# Antibody variants against 5,10-methylenetetrahydrofolate reductase

Our target is 5,10-methylenetetrahydrofolate reductase: MILTKLVPYNDIKKQLDKKNKIGIVSCNSCAKICGTGGEKEMVKLSERLKKEKYSVVDTDLIGAPCMINQLKKDELKGDTTIVLACVSGIYNLKKIFPKKKIIPGLKTIGLAAIDKNNKPRLIKRLED

Our starting antibody Fv, numbered sequentially along each chain: VH: QVKLVQSGAEVKKPGASVKVSCKASGYTFTFYYIAWVRQAPGQGLEWIGEINPKKDSRNYAQKFQGRATMTADTSTSTVYMELSSLRSEDTAVYYCARSEGRGFGLEVWGQGTTVTVSS VL: DIQMTQSPSSLSASVGDRVTITCQASQDIIIFLNWYQQKPGKAPKLLIYYTSYRASGVPSRFSGSGSGTDYTFTISSLQPEDIATYYCQQGYDYSVTFGGGTKVEIK

In silico complex, binder last:
Amino acid sequence: MILTKLVPYNDIKKQLDKKNKIGIVSCNSCAKICGTGGEKEMVKLSERLKKEKYSVVDTDLIGAPCMINQLKKDELKGDTTIVLACVSGIYNLKKIFPKKKIIPGLKTIGLAAIDKNNKPRLIKRLED
Amino acid sequence: QVKLVQSGAEVKKPGASVKVSCKASGYTFTFYYIAWVRQAPGQGLEWIGEINPKKDSRNYAQKFQGRATMTADTSTSTVYMELSSLRSEDTAVYYCARSEGRGFGLEVWGQGTTVTVSS
Amino acid sequence: DIQMTQSPSSLSASVGDRVTITCQASQDIIIFLNWYQQKPGKAPKLLIYYTSYRASGVPSRFSGSGSGTDYTFTISSLQPEDIATYYCQQGYDYSVTFGGGTKVEIK
């Protein structure tokens, strides 16, 4: 599996304009397991943006956006999409939706395995 | 508490149709797929298809294409699966299950609905 | 469709034994492989998803591993309550498929 970390909120916010119609999509596999995505983290980000008077027009879960077959029937609402997914998921979404403004919401750390406490542990960091 | 409650058992004759319901509660209905899986007596599990209530989109296994129809009612958080042109080999327990995402694990299951097709 | 070949079809083991079940996919499913337990008269229960991640409340004696086409499910110390049929399932393709099942019994 792929280990990720949240991009700091302010770094996401720097890429937004108050007139943007924002969609948020999250990977519901690696990102959910890492606690950086899934329903909870996606809704939390949506609520925070709404509190700061940004226009969040959609939230959606995608099982495995790193799998291009999983994306054939998807659509991205709004003019700007924040993506809670690893680099592979972000790459595929940019490829399928080249006219969308795609903002990465996660930083990819590396390959991970599940430890005895059911938590992801880093095996190999990217650029090793 | 995430829960899927299915409609009761059905007895049908060959050539008829059956419609099984699956009422969801305890989660945001539109965030998740609902899959249908059946199990004939003494047999393994067979995936029929899935529906995404938010996108109003469906995928069916090839074997069931043209016979299975899935619909969702977001106002009641209920999914329906209708199987037409029933045959005796359609006798099975039919389960609905919630998926975390397309092709992902089926974490929450309904109790099952027994459909018996006999002359 | 992706064919899932599950082995063995049945087994008998003693309480405390290590039990191993395998699934082979007809093509690379990367890591989108799930394991279910089903007891007679009950709905299946998800035990393992994403190859190795235990579902909530699943005891640590249940584990999964594998990649590519070859996947393994292990019960490290068989308990009486583990009598069930176990199924693998690939979630990689649009058309989901299950393995044929493995019936586990106590000697």

Every structure and outcome you'll meet is a computational prediction, not a measurement.

## Heavy-chain F31L/K55Y

We begin with F31L/K55Y. In CDR-H1, F31 rests against target E39, M42 and V43; in CDR-H2, K55 forms salt bridges with target D60 and D74.

Here's the takeaway: predicted binding improves, and we keep both replacements. L31 trades target V43 for L61, while Y55 hydrogen-bonds to target D58, D60 and the E75 backbone. Leucine may fit better, or tyrosine may suit this acidic patch; we can't separate the two.

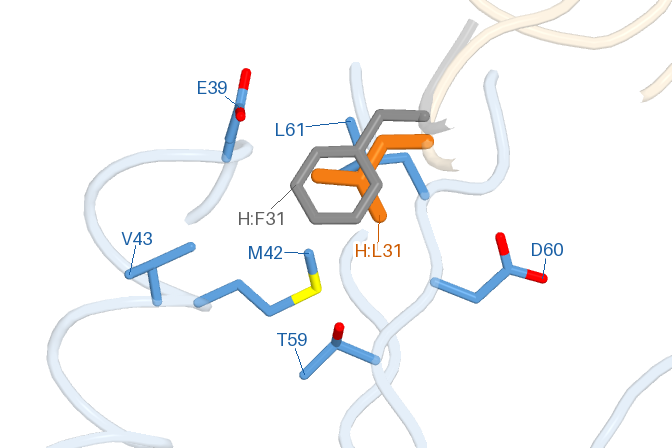
Heavy-chain F31L beside target E39, M42, V43 and L61, with the old side chain gray, the new one orange and the target's residues blue. In every panel, a dashed line is a polar contact in that particular model; a bond that most other predictions lack is treated as absent in the text.

## Heavy-chain Y32F

Let's talk about Y32F, where the tyrosine hydrogen-bonds to target E39 and packs against E39 and L61.

It hurts predicted binding. Phenylalanine preserves the packing but loses the hydrogen bond, so the hydroxyl probably matters.

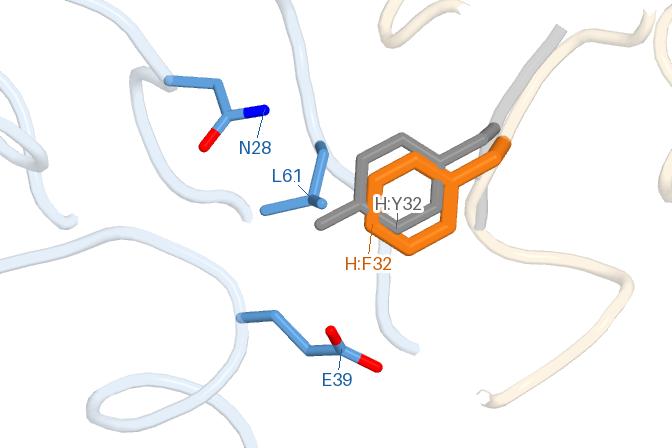
Heavy-chain Y32F with target N28, E39 and L61.

## Heavy-chain R102K

In CDR-H3, R102 sits near another positive charge, target K72.

Now, when it comes to R102K, modelled binding gets better, and we carry it forward. Lysine packs against target Q70 and hydrogen-bonds to it through its own backbone. It is still positive, but may place its charge more comfortably.

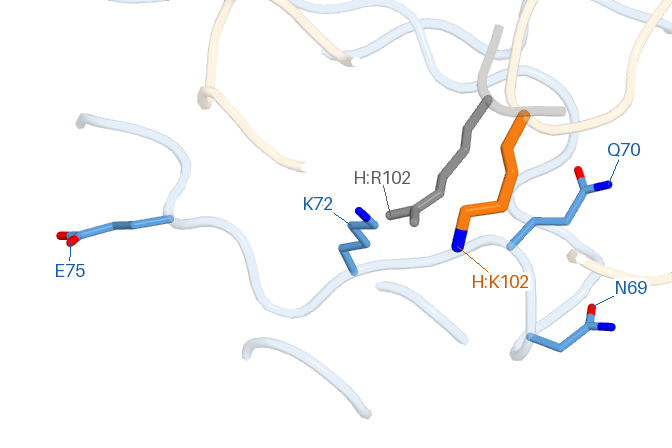
Heavy-chain R102K with target Q70 and K72.

## Heavy-chain N59F and light-chain F32E

Heavy-chain N59 only grazes target K72, while light-chain F32, in CDR-L1, lies against target A64 and M67.

The N59F/F32E variant may well bind far less tightly than the best design so far, the predictions say. No reliable pose emerges. A charge on that hydrophobic patch is plausibly costly, though the bulkier residue at heavy-chain 59 could contribute.

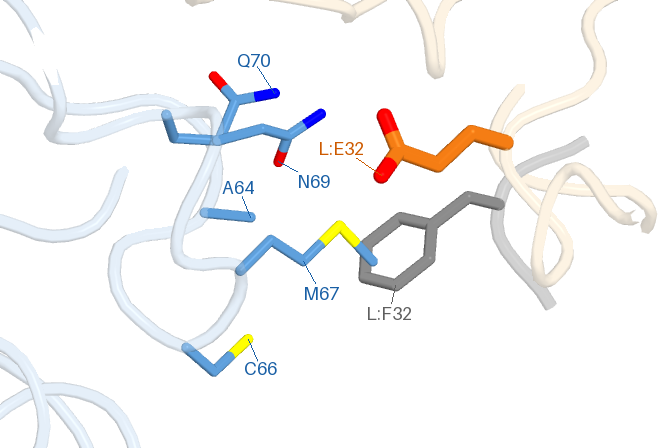
Light-chain F32E with target A64, C66 and M67.

## Light-chain D93S

D93S changes a CDR-L3 aspartate that just brushes target N69.

Predicted affinity turns out much lower. Serine makes no lasting contact, and heavy-chain contacts with target D60 and G63 disappear. The local contacts don't explain so large a drop.

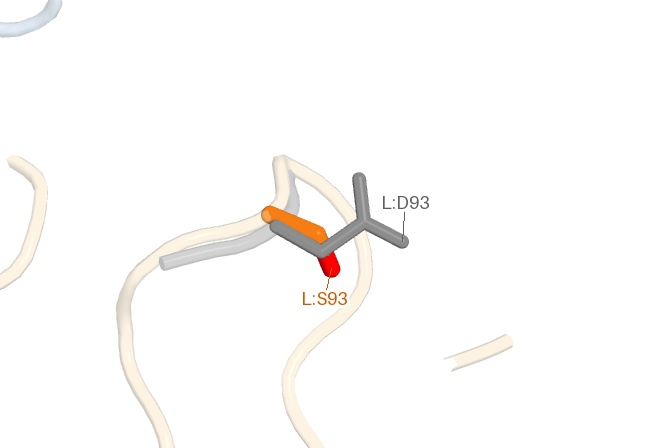
Light-chain D93S, with the old binder laid onto the new pose and no target residue close enough to draw.

## Heavy-chain Y32S and light-chain Y53F

Heavy-chain Y32 holds target E39 and L61; light-chain Y53, in CDR-L2, covers target I33, I114 and N118.

Here's my read on Y32S/Y53F: probably a large loss in predicted affinity. S32 loses its hold, and F53 no longer reaches target N118. Losing either tyrosine could be responsible.

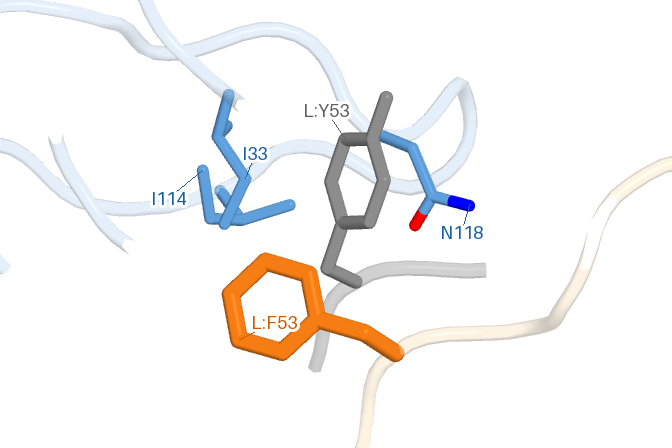
Light-chain Y53F with target I33, I114 and N118.

## Heavy-chain Y32D/Y55N/G101N/G103A

Y32 again starts against target E39 and L61, and Y55 contacts target D60, D74 and E75. In CDR-H3, G101 skims target G63, and G103 has no regular partner.

The takeaway for Y32D/Y55N/G101N/G103A: computed binding deteriorates sharply, with no trustworthy pose. Aspartate might repel target E39, and replacing glycines might strain the loop, but we can't single out a cause.

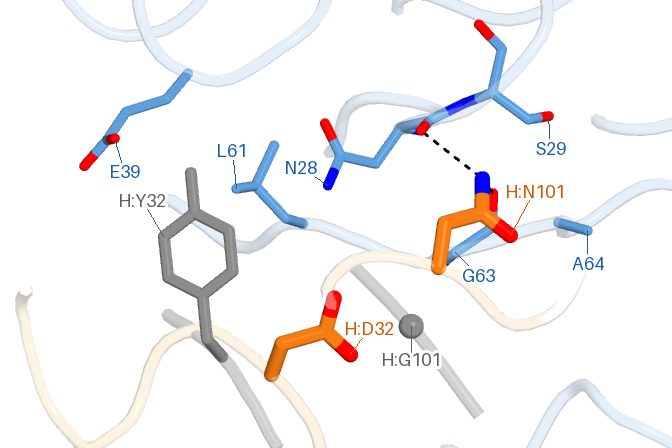
Heavy-chain G101N/Y32D with target N28, E39, L61 and G63.

## Heavy-chain Y33T/Y55R

Let's talk about Y33T/Y55R. Y33 has no steady partner, while Y55 hydrogen-bonds to target D60 and leans on D74 and E75.

The pair hurts predicted binding. T33 stays uninvolved, and R55 forms salt bridges with target D60 and D74 but leaves E75. Matching charges apparently isn't enough, although Y33 may have been supporting its loop.

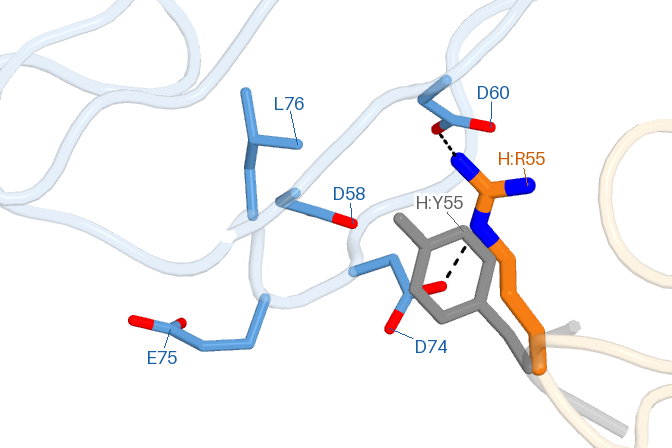
Heavy-chain Y55R with target D60, D74 and E75.

## Heavy-chain G103V/F104W

G103 makes no persistent contact, and its neighbor F104 sits on target G63 and A64.

When it comes to G103V/F104W, modelled binding gets worse. V103 picks up target A64, and W104 touches target S29 and G63. Perhaps the extra bulk crowds CDR-H3 against these target loops.

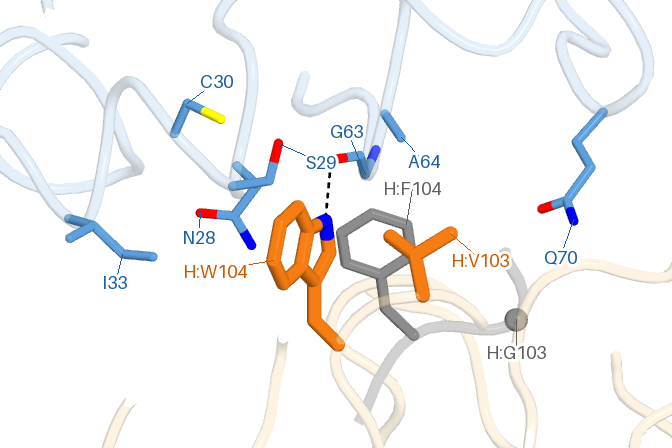
Heavy-chain F104W/G103V with target S29, G63 and A64.

## Heavy-chain N59Y and light-chain R54Q

Heavy-chain N59 is at the fringe, near target K72. Light-chain R54 hydrogen-bonds to the target's K116 backbone, packs against target N118 and also bonds to it through its own backbone.

The N59Y/R54Q variant is predicted to bind much less tightly than the best design so far. Y59 remains peripheral, and Q54 keeps only the bond to target N118. Arginine's reach may matter, though an aromatic at heavy-chain 59 is again a suspect.

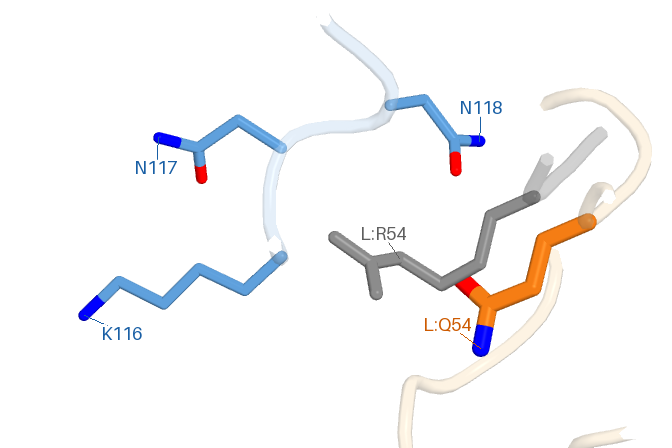
Light-chain R54Q with target K116, N117 and N118.

## Heavy-chain E100L and light-chain Y94K

Heavy-chain E100, in CDR-H3, hydrogen-bonds to target N28 and forms a salt bridge with target K32. Light-chain Y94 lightly touches target N69.

Predicted affinity following E100L/Y94K turns out lower. L100 gives up those polar bonds, and K94 finds no partner. Leucine may be a poor match for this polar spot, though the lysine could share responsibility.

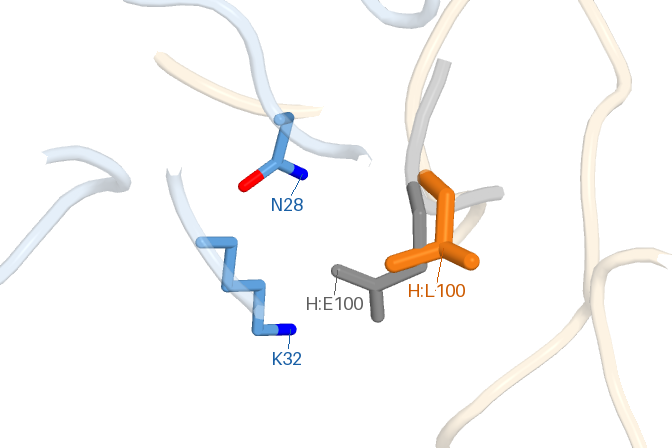
Heavy-chain E100L with target N28 and K32.

## Heavy-chain E100Q and light-chain I30G

Heavy-chain E100 starts with the same bonds to target N28 and K32, while light-chain I30 has no steady contact.

My read on E100Q/I30G: probably a gain in predicted affinity, so both stay. Q100 retains only its backbone bond to target N28, and G30 remains uninvolved. Elsewhere, heavy-chain K102 gains bonds to target D60 and L61, and heavy-chain N52 to target D74. That rearrangement may help, and the salt bridge to target K32 looks dispensable.

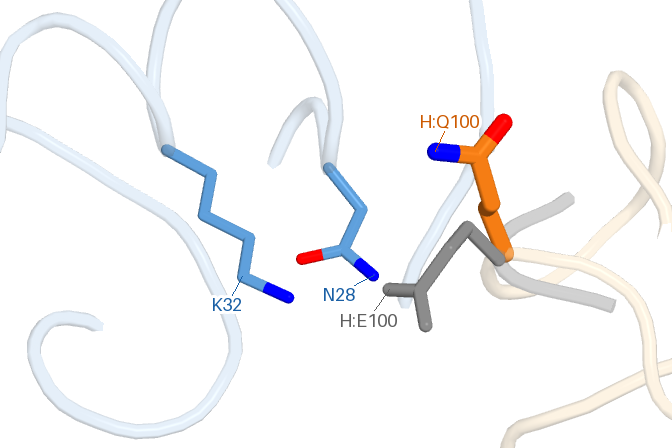
Heavy-chain E100Q with target N28 and K32.

## Heavy-chain F104P

At this point, F104 rests on target G63.

Here's the takeaway for F104P: predicted binding holds steady, and we don't adopt it. Proline only grazes target Q70, and some light-chain packing disappears. The aromatic ring seems unnecessary.

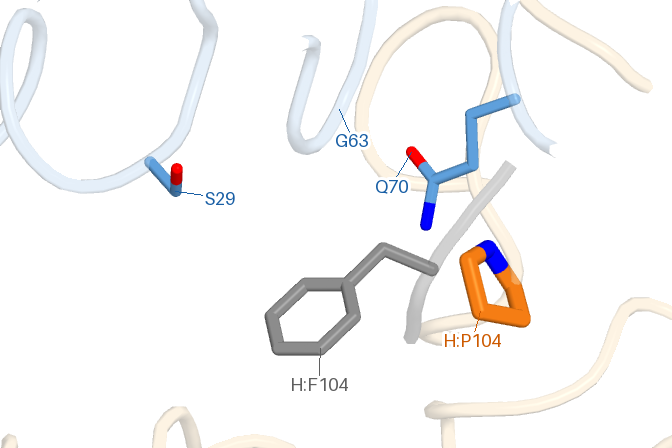
Heavy-chain F104P with target S29, G63 and Q70.

## Heavy-chain G105S/E107G

Let's talk about G105S/E107G, in CDR-H3. G105 has no regular contact, while E107 forms a salt bridge with target K32.

The pair hardly changes computed binding, so we leave it behind. Neither new residue engages the target, suggesting again that pairing with target K32 is optional.

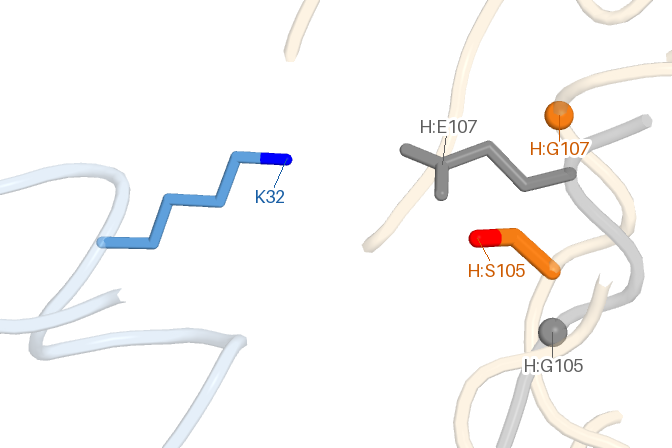
Heavy-chain E107G/G105S with target K32.

## Heavy-chain Y33I/Y55F and light-chain Y53F/Y92I

Heavy-chain Y33 brushes target K72, and Y55 packs against target D74 and E75, hydrogen-bonding to the E75 backbone. Light-chain Y53 covers target I33, I114 and N118, and Y92 lies on target M67.

With Y33I/Y55F and Y53F/Y92I, modelled binding gets far worse. I33 makes no steady contact, F55 keeps only its packing on target E75, F53 loses target N118, and I92 leaves target M67. These losses probably add up.

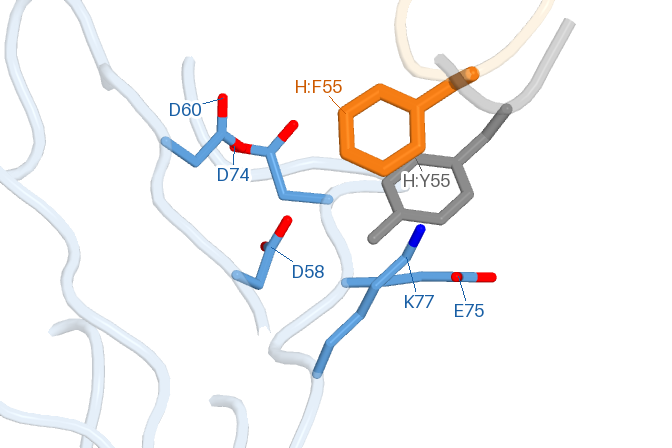
Heavy-chain Y55F with target D60, D74 and E75.

## Heavy-chain D56G/F104P and light-chain Y50L/V96P

Heavy-chain F104 touches target G63, and light-chain Y50 packs against target M1, S29 and C30. Heavy-chain D56 and light-chain V96 have no steady partners.

The variant with D56G/F104P and Y50L/V96P may well bind more tightly, by prediction, and we keep all four. L50 retains only target S29, the other three make no lasting contacts, and light-chain Y92 gains a backbone bond to target N69. The contacts don't readily explain the gain. Since F104P alone made little difference, the others or their combination may be reshaping the loops.

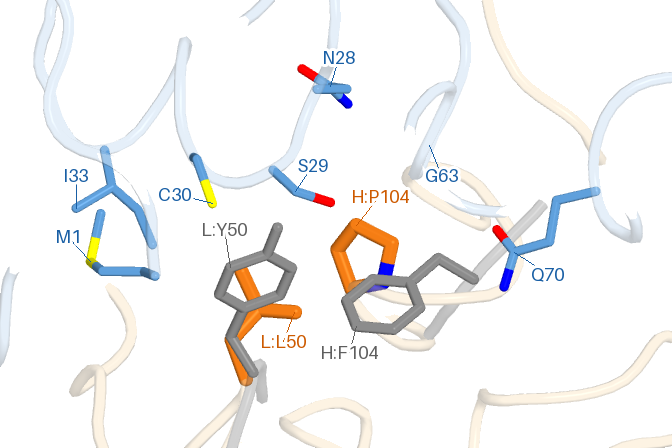
Light-chain Y50L and heavy-chain F104P with target M1, S29, C30 and G63.

## The best design overall

That variant is our best, with a confidently modelled interface and far better predicted binding than the start. It carries heavy-chain F31L/K55Y/D56G/E100Q/R102K/F104P and light-chain I30G/Y50L/V96P.

Its sequence: VH: QVKLVQSGAEVKKPGASVKVSCKASGYTFTLYYIAWVRQAPGQGLEWIGEINPKYGSRNYAQKFQGRATMTADTSTSTVYMELSSLRSEDTAVYYCARSQGKGPGLEVWGQGTTVTVSS VL: DIQMTQSPSSLSASVGDRVTITCQASQDIGIFLNWYQQKPGKAPKLLIYLTSYRASGVPSRFSGSGSGTDYTFTISSLQPEDIATYYCQQGYDYSPTFGGGTKVEIK

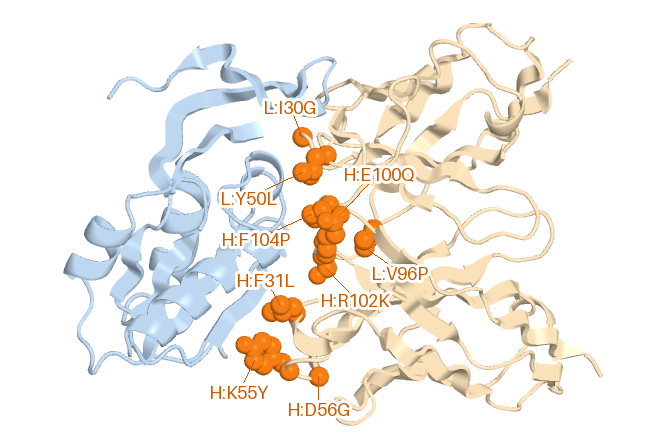
The final complex, with the target pale blue, the binder pale orange and side chains that differ from the start as orange spheres.

## What this target wants

On the heavy chain, the predictions favor leucine at 31 against target M42 and L61, and tyrosine at 32, whose hydroxyl bonds to target E39. Along the target's acidic patch, they favor lysine at 54 pairing with D58 and tyrosine at 55 against E75. In CDR-H3, lysine is preferred to arginine at 102, and glutamine is welcome at 100.

On the light chain, they favor aromatics at 32 and 92 around target M67, tyrosine at 53 over target I33, I114 and N118, and arginine at 54 reaching the target's K116 backbone. Aspartate at 93 is worth keeping despite its minimal contact.

Avoid removing the hydroxyl of heavy-chain Y32. With less certainty, because these replacements came in combinations, avoid charge at light-chain 32, aromatics at heavy-chain 59, leucine at heavy-chain 100 and extra bulk at heavy-chain 103 and 104. Overall, the predictions favor well-placed packing and hydrogen bonds over simply adding salt bridges.